# Fitting a nanobody to a Deinococcus TlpA family disulfide reductase

A binder that covers a mixed protein surface has to bury greasy side chains while finding partners for the polar groups between them. The site considered here, on a TlpA family protein disulfide reductase from Deinococcus, poses this problem: aromatic rings and prolines lie among lysines, arginines and glutamines. The binder is a 119-residue nanobody. All structures and binding outcomes below come from computation, and none has been measured.

Target sequence: MTHFFKITVLMALSLLGSAQAQCCAPSPEVRATSAAPNTAGALNTRVQLTYGKTLTLNAYRGQPLVLAVFSTTCPSCITELKVLAQAQRAGVKVLLVSSQDTLPELTRFMQKQRLPFPVGRVPPEFVAGLNILMYPTVLVLDASGRVQERVQGALSAARLRTMLQAAR

Starting nanobody: QVQLVESGGGLVQPGGSLRLSCAASGSFFVFDLMGWYRQAPGEQRESVASMDSNGDTNYADSVKGRFTISRDNAKNTVALQMNSLKPEDTAVYYCHAARLEDLTVNEYWGQGTQVTVSS

Here is the predicted structure of the unmutated complex.
Amino acid sequence: MTHFFKITVLMALSLLGSAQAQCCAPSPEVRATSAAPNTAGALNTRVQLTYGKTLTLNAYRGQPLVLAVFSTTCPSCITELKVLAQAQRAGVKVLLVSSQDTLPELTRFMQKQRLPFPVGRVPPEFVAGLNILMYPTVLVLDASGRVQERVQGALSAARLRTMLQAAR
Amino acid sequence: QVQLVESGGGLVQPGGSLRLSCAASGSFFVFDLMGWYRQAPGEQRESVASMDSNGDTNYADSVKGRFTISRDNAKNTVALQMNSLKPEDTAVYYCHAARLEDLTVNEYWGQGTQVTVSS
Repeated sequence: MTHFFKITVLMALSLLGSAQAQCCAPSPEVRATSAAPNTAGALNTRVQLTYGKTLTLNAYRGQPLVLAVFSTTCPSCITELKVLAQAQRAGVKVLLVSSQDTLPELTRFMQKQRLPFPVGRVPPEFVAGLNILMYPTVLVLDASGRVQERVQGALSAARLRTMLQAAR
Repeated sequence: QVQLVESGGGLVQPGGSLRLSCAASGSFFVFDLMGWYRQAPGEQRESVASMDSNGDTNYADSVKGRFTISRDNAKNTVALQMNSLKPEDTAVYYCHAARLEDLTVNEYWGQGTQVTVSS
């Protein structure tokens, strides 16, 4: 009786754990997207920014870029975004992207959190092509647009500093 | 250099209306976003309404249907028409503008104007 009850509770907790993982993982639609891993096509990806602007990642060539892939549905991302805000105040270029939030959702999120980053939408193929398995994922691109460092999940200011040095 | 100056605040009875206006000076560019925030005593500053340069709007749920934002890009002005005012709308209202310059978001804030809704 007691072993049966413990097994049932563990199965229920596993199901709840799966739902929590979706809050900080790419949506099922993004995970089902097929894409070539990390290709030169990623630099030509169109980013639909809030405020009615569009750019490609090629606009960042000539200096390092900190690219954060996130979702507004993952509140644990905020801690890492605050680390990135410190870097941005120090003159580092930072761009936030999401493949699963709408532009109004991104706008409301940035306004609520008071995070003055450039933020936009990317296609699901971008997330799949970079093999991003959780949010936030922070990528450091060098001046040529090559990914030099990446961290999925927790990020400290010290770790980011090391990543930026590697991208010089 | 860039200044945002609010006007139109004041005291009004519940159910009344006010129109806030904000003018930008010291700028010859169109802002990518203009809008309004508010802060009540002891509360965090919150977004009320915003409009981008394409005319797309966002509203706080608490003001939808009662408040209307408008912009004049040629004059660099933004306005907030506030109808059916409630005591919970009492706050300092701040004009806000943002522009993406050199791949960085720059923000601009007004000094605030008091709106008081009381019977």

Residues are numbered sequentially along each chain, without an antibody numbering scheme. Substitutions are always in the binder, and each variant is built on, and compared with, the best design so far.

## L103V

Binder L103, in CDR3, rests against target A59 and Y60. Substituting valine is predicted to impair binding severely. V103 touches target Y60 and K93 but loses A59. The backbone hydrogen bond from binder D102 to target K93 disappears, as do framework contacts with target Q111. A shorter side chain that branches beside the backbone probably seats the loop differently.

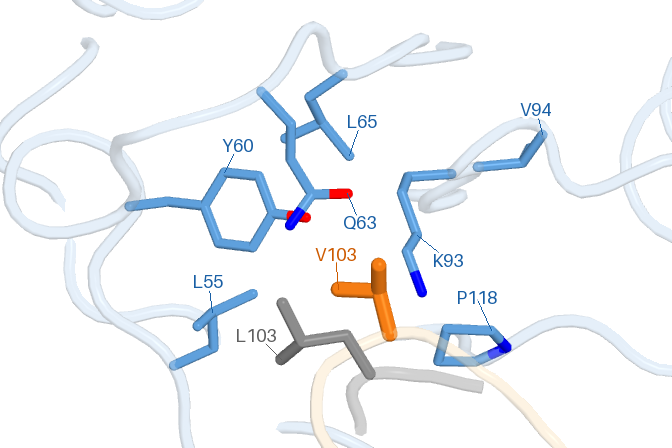
L103V near target Y60 and K93, with the old side chain in gray, the new one in orange and target residues in blue. Here and below, any dashes link polar atoms that lie close in one sampled model; the text goes by what most predictions agree on, which may be fewer bonds.

## T104Y

Binder T104, also in CDR3, hydrogen-bonds to target K93. The tyrosine variant ranks worse. Its ring lies against target Q88, but both this residue and the backbone of binder D102 lose their hydrogen bonds to K93. The new packing seems a poor exchange for that polar anchoring.

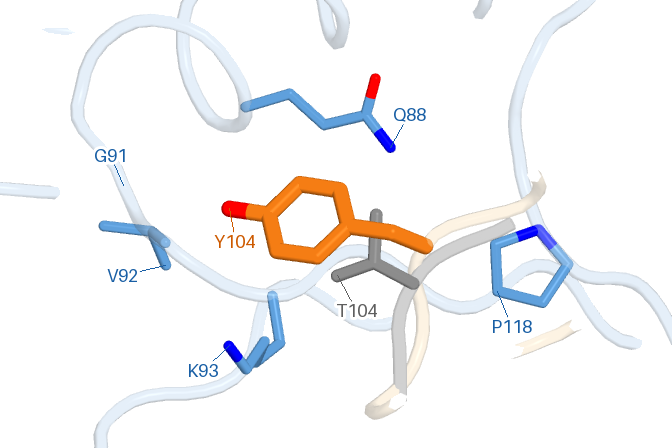
T104Y with target Q88 and K93.

## N58K

In CDR2, binder N58 hydrogen-bonds to target R108. Lysine is predicted to be highly deleterious, and no reliable binding pose emerges. Repulsion between the added positive charge and the arginine is a plausible cause.

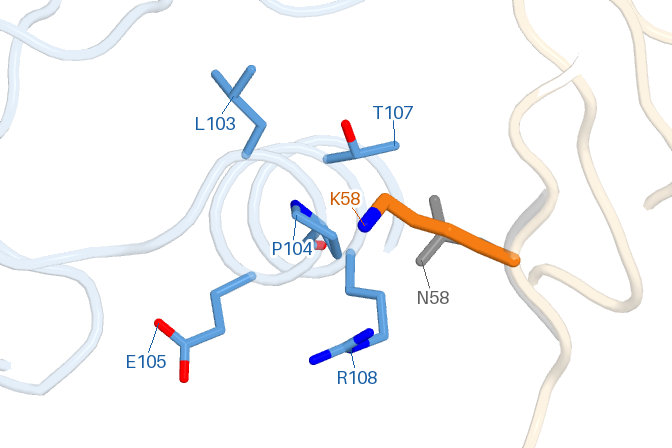
N58K laid onto the earlier design's pose, near target T107 and R108.

## S53N

Binder S53, in CDR2, only grazes target Y51. Asparagine is predicted to be neutral and is not adopted. It makes no consistent target contact, which suggests that this position is peripheral.

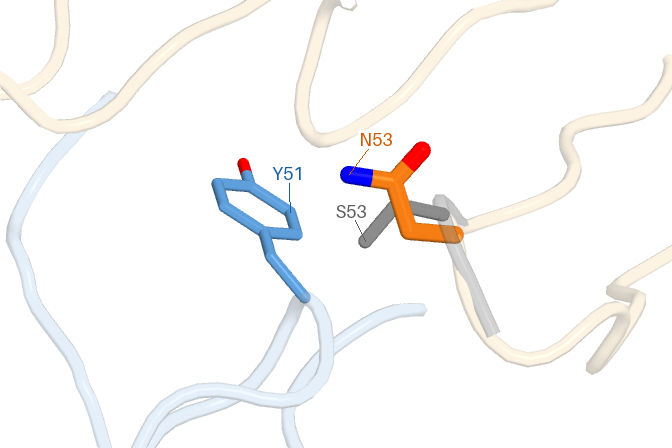
S53N with target Y51.

## F28I + R99D + V105L + E107Q

Binder F28 and R99 have no regular partners on the target. In CDR3, V105 packs against target Y51, P116, F117 and P118, while E107 touches P116. The combination is predicted to be very damaging. It yields no dependable pose, and the four substitutions cannot be judged separately.

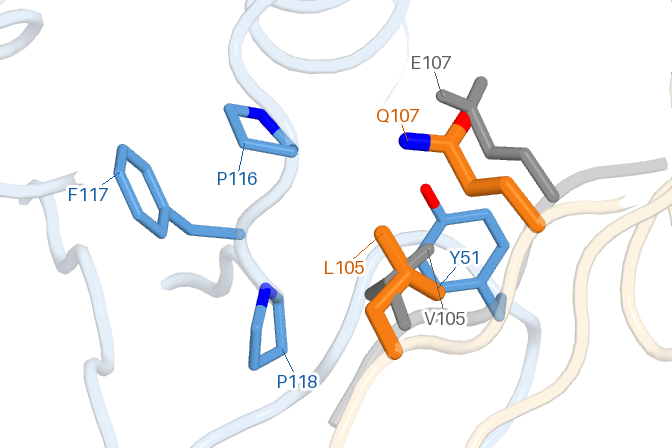
V105L and E107Q with target Y51, P116, F117 and P118.

## N58W

Tryptophan replaces the binder asparagine that hydrogen-bonds to target R108. This variant ranks far worse. W58 packs against target P104 and R108, but binder Y37 and S47 lose hold of target Q111. Accommodating the large ring may shift the whole nanobody.

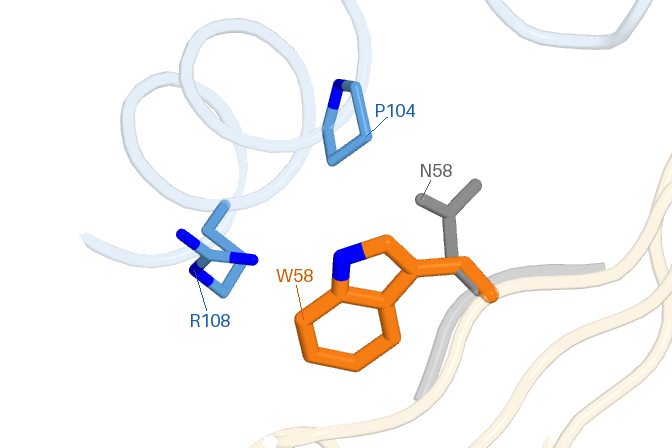
N58W near target P104 and R108, with the old binder laid onto the new pose.

## S50D + V105P

Binder S50, in CDR2, hydrogen-bonds to target Q111, and V105 covers target Y51 and P116 through P118. The pair is predicted to weaken binding greatly, leaving no trustworthy pose. Either a buried charge or a proline constraining CDR3 could be responsible.

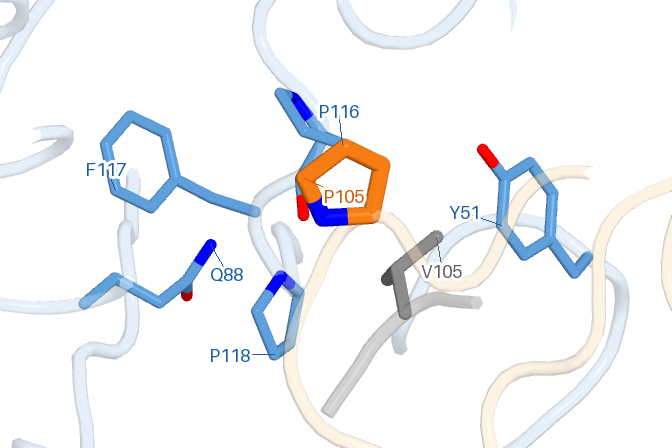
V105P laid onto the earlier design's pose, near target Y51, P116, F117 and P118.

## L103I

Binder L103, which contacts target A59 and Y60, is exchanged for its isomer. Isoleucine is predicted to impair binding. Like valine, it touches target Y60 and K93, loses A59 and costs binder D102 its backbone hydrogen bond. Since leucine and isoleucine are the same size, branching at the beta carbon is the likely shared problem.

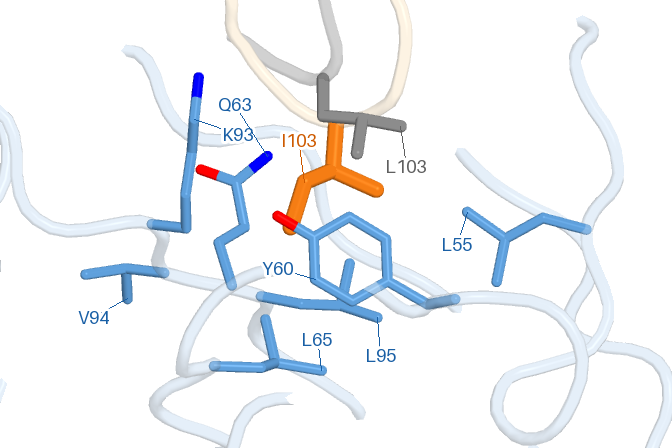
L103I with target L55, Y60 and K93.

## S53Y + L100F + D102N + L103P

Binder S53 skims target Y51, L100 lies against target K53 and P118, D102 forms a salt bridge with target K93, and L103 meets target A59 and Y60. The variant ranks much worse and has no credible pose. Removing the acid and placing a proline next to it are both plausible causes, though neither is isolated.

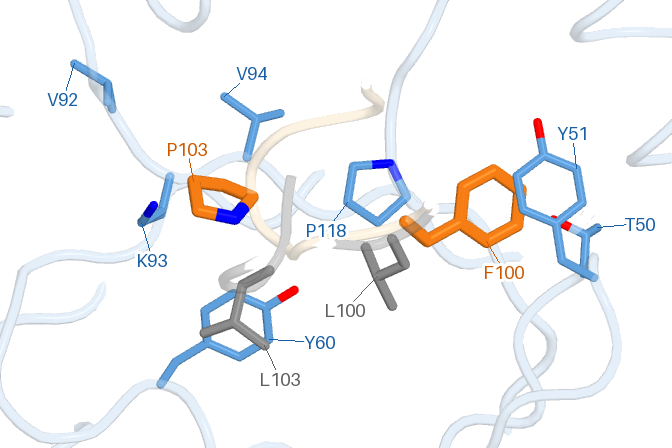
L103P and L100F laid onto the earlier design's pose, near target Y51, Y60, K93 and P118.

## V105L

Binder V105 sits on the hydrophobic patch of target Y51, P116, F117 and P118. Leucine alone is predicted to improve binding, and this becomes the best design so far. L105 packs against Y51 and F117, and binder L103 gains target K93, while several other contacts lapse, including binder A98 with target Y51. Leucine may fit the aromatic rings better, but the contacts alone do not explain the gain. The earlier four-substitution variant containing V105L probably suffered from its other changes.

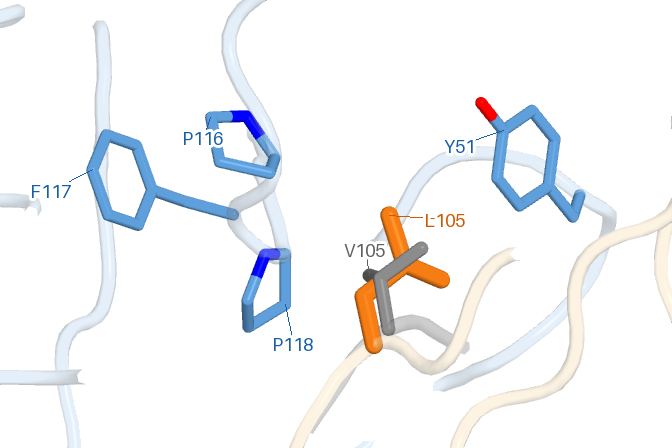
V105L with target Y51, P116, F117 and P118.

## L33N

Binder L33, in CDR1, packs against target Y51. Asparagine is predicted to be tolerated, with essentially no change in rank, and is not retained. N33 still touches the ring, although binder S50 loses its hydrogen bond to target Q111. This position apparently does not require a hydrophobic residue.

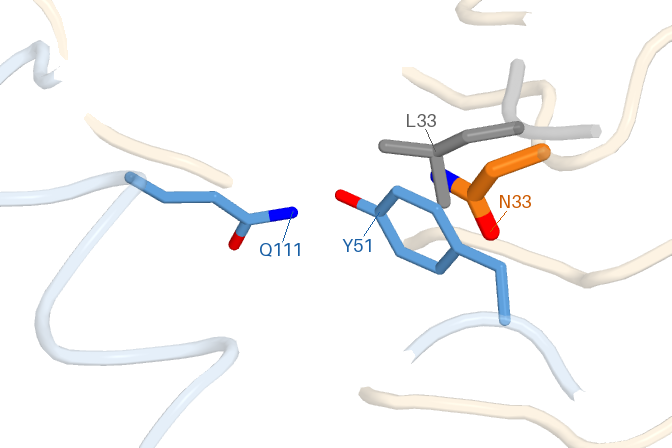
L33N with target Y51 and Q111.

## L33E + L105V

Binder L33 contacts target Y51, and L105 contacts Y51 and F117. Together the substitutions are predicted to strengthen binding, and both are carried forward. E33 keeps Y51 and adds a hydrogen bond to target Q111. V105 lies on target P116 through P118, and binder E107 gains a salt bridge with target R114. Because this variant differs from the start only by L33E, glutamate appears beneficial alongside V105, perhaps by reaching Q111.

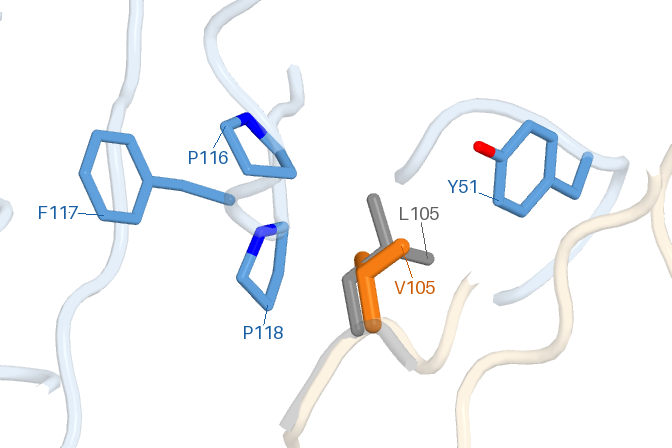
L105V with target Y51, P116, F117 and P118.

## F28D + E33N + N58L + V105L

Binder F28 has no steady target contact, E33 engages target Y51 and Q111, N58 hydrogen-bonds to target R108, and V105 covers target P116 through P118. The combination is predicted to be advantageous and becomes the best design so far.

D28 finds no partner, N33 touches Y51, and L105 rests on F117. L58 packs against target T107 and R108, plausibly using their nonpolar portions without lysine's charge or tryptophan's bulk. Binder D32 gains packing with target K53, and binder Y37 with target Q111, while the salt bridge to R114 is lost. The L33N variant already paired N33 with L105, so the gain probably involves F28D, N58L or both.

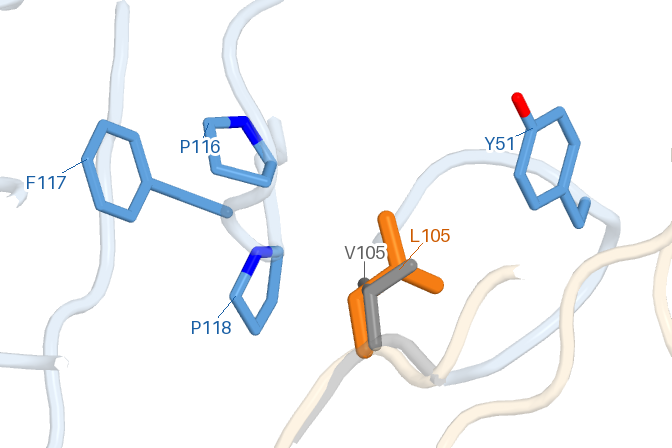
V105L with target Y51, P116, F117 and P118.

## S50L + D52Y + L58N + A98E

Binder S50 and A98 only brush target Q111 and Y51, respectively. D52 packs against Y51, and L58 against target T107 and R108. This set is predicted to be strongly deleterious. L50 reaches T107, Y52 trades Y51 for packing on target T50 and a hydrogen bond to T107, and N58 again hydrogen-bonds to R108. E98 remains at the fringe of Y51. Crowding in CDR2 or a poorly solvated glutamate could outweigh the new contacts, but no single cause is established.

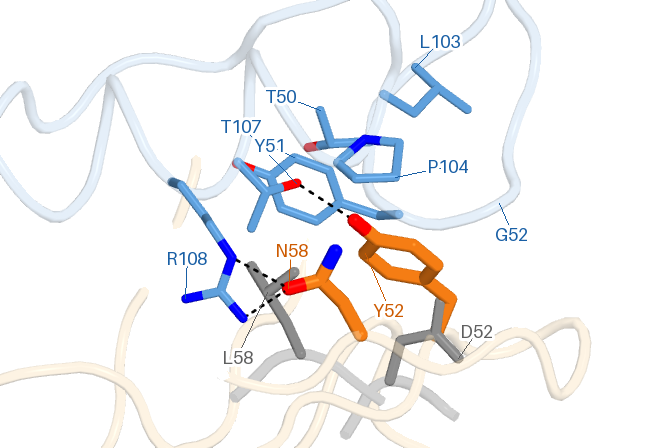
D52Y and L58N with target T50, Y51, T107 and R108.

## L58I + Y59F + L103I + E107D

Binder L58 lies against target T107 and R108, and L103 against target A59, Y60 and K93. Binder Y59 and E107 lightly touch target R108 and P116, respectively. The variant ranks worse. I58 keeps only T107, F59 makes a backbone hydrogen bond to R108, and D107 has no steady contact. I103 gains target L55 and L95 but loses A59. Binder L100 leaves target P118, and binder R99 approaches the like-charged target K53. The result agrees with L103I alone, although the other substitutions may contribute.

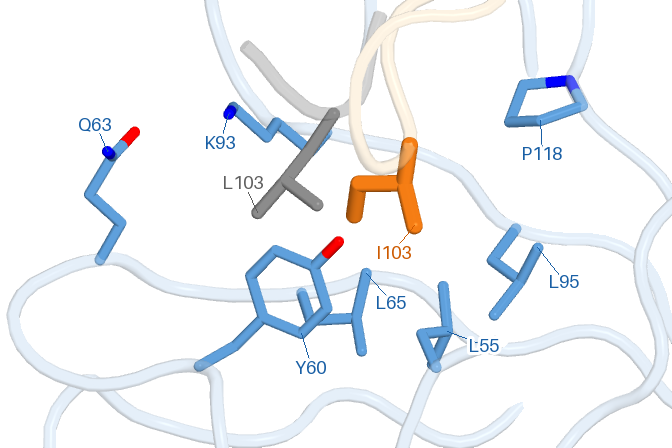
L103I with target L55, Y60, K93 and L95.

## The best design overall

The best design differs from the start by F28D + L33N + N58L + V105L. It ranks far better than the starting nanobody, and its interface is predicted with confidence.

Final nanobody: QVQLVESGGGLVQPGGSLRLSCAASGSDFVFDNMGWYRQAPGEQRESVASMDSNGDTLYADSVKGRFTISRDNAKNTVALQMNSLKPEDTAVYYCHAARLEDLTLNEYWGQGTQVTVSS

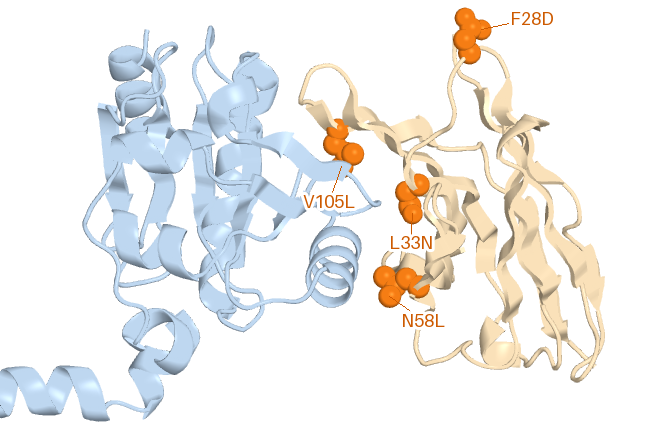
The final complex, with the target in pale blue, the binder in pale orange and side chains that differ from the start as orange spheres.

## What the target wants from a binder

The predictions favor a CDR3 that combines aliphatic packing with polar anchoring. Binder L103 fits target A59 and Y60, L100 covers target P118, and leucine or valine at 105 occupies the patch around target F117. Between them, binder D102 and T104 hold target K93 through a salt bridge and hydrogen bonds.

Elsewhere, the favored design pairs binder D32 with target K53, places binder N33 and D52 against target Y51, and meets target Q111 with framework Y37 and S47. Position 33 accepts leucine, asparagine or glutamate. Position 58 accommodates asparagine or leucine beside target R108, with leucine present in the best design.

The predictions argue against lysine or tryptophan at binder position 58, beta-branched residues at 103 and tyrosine at 104. Prolines in CDR3 and bulky residues at 50 and 52 also warrant caution, though they appear only in combination with other substitutions.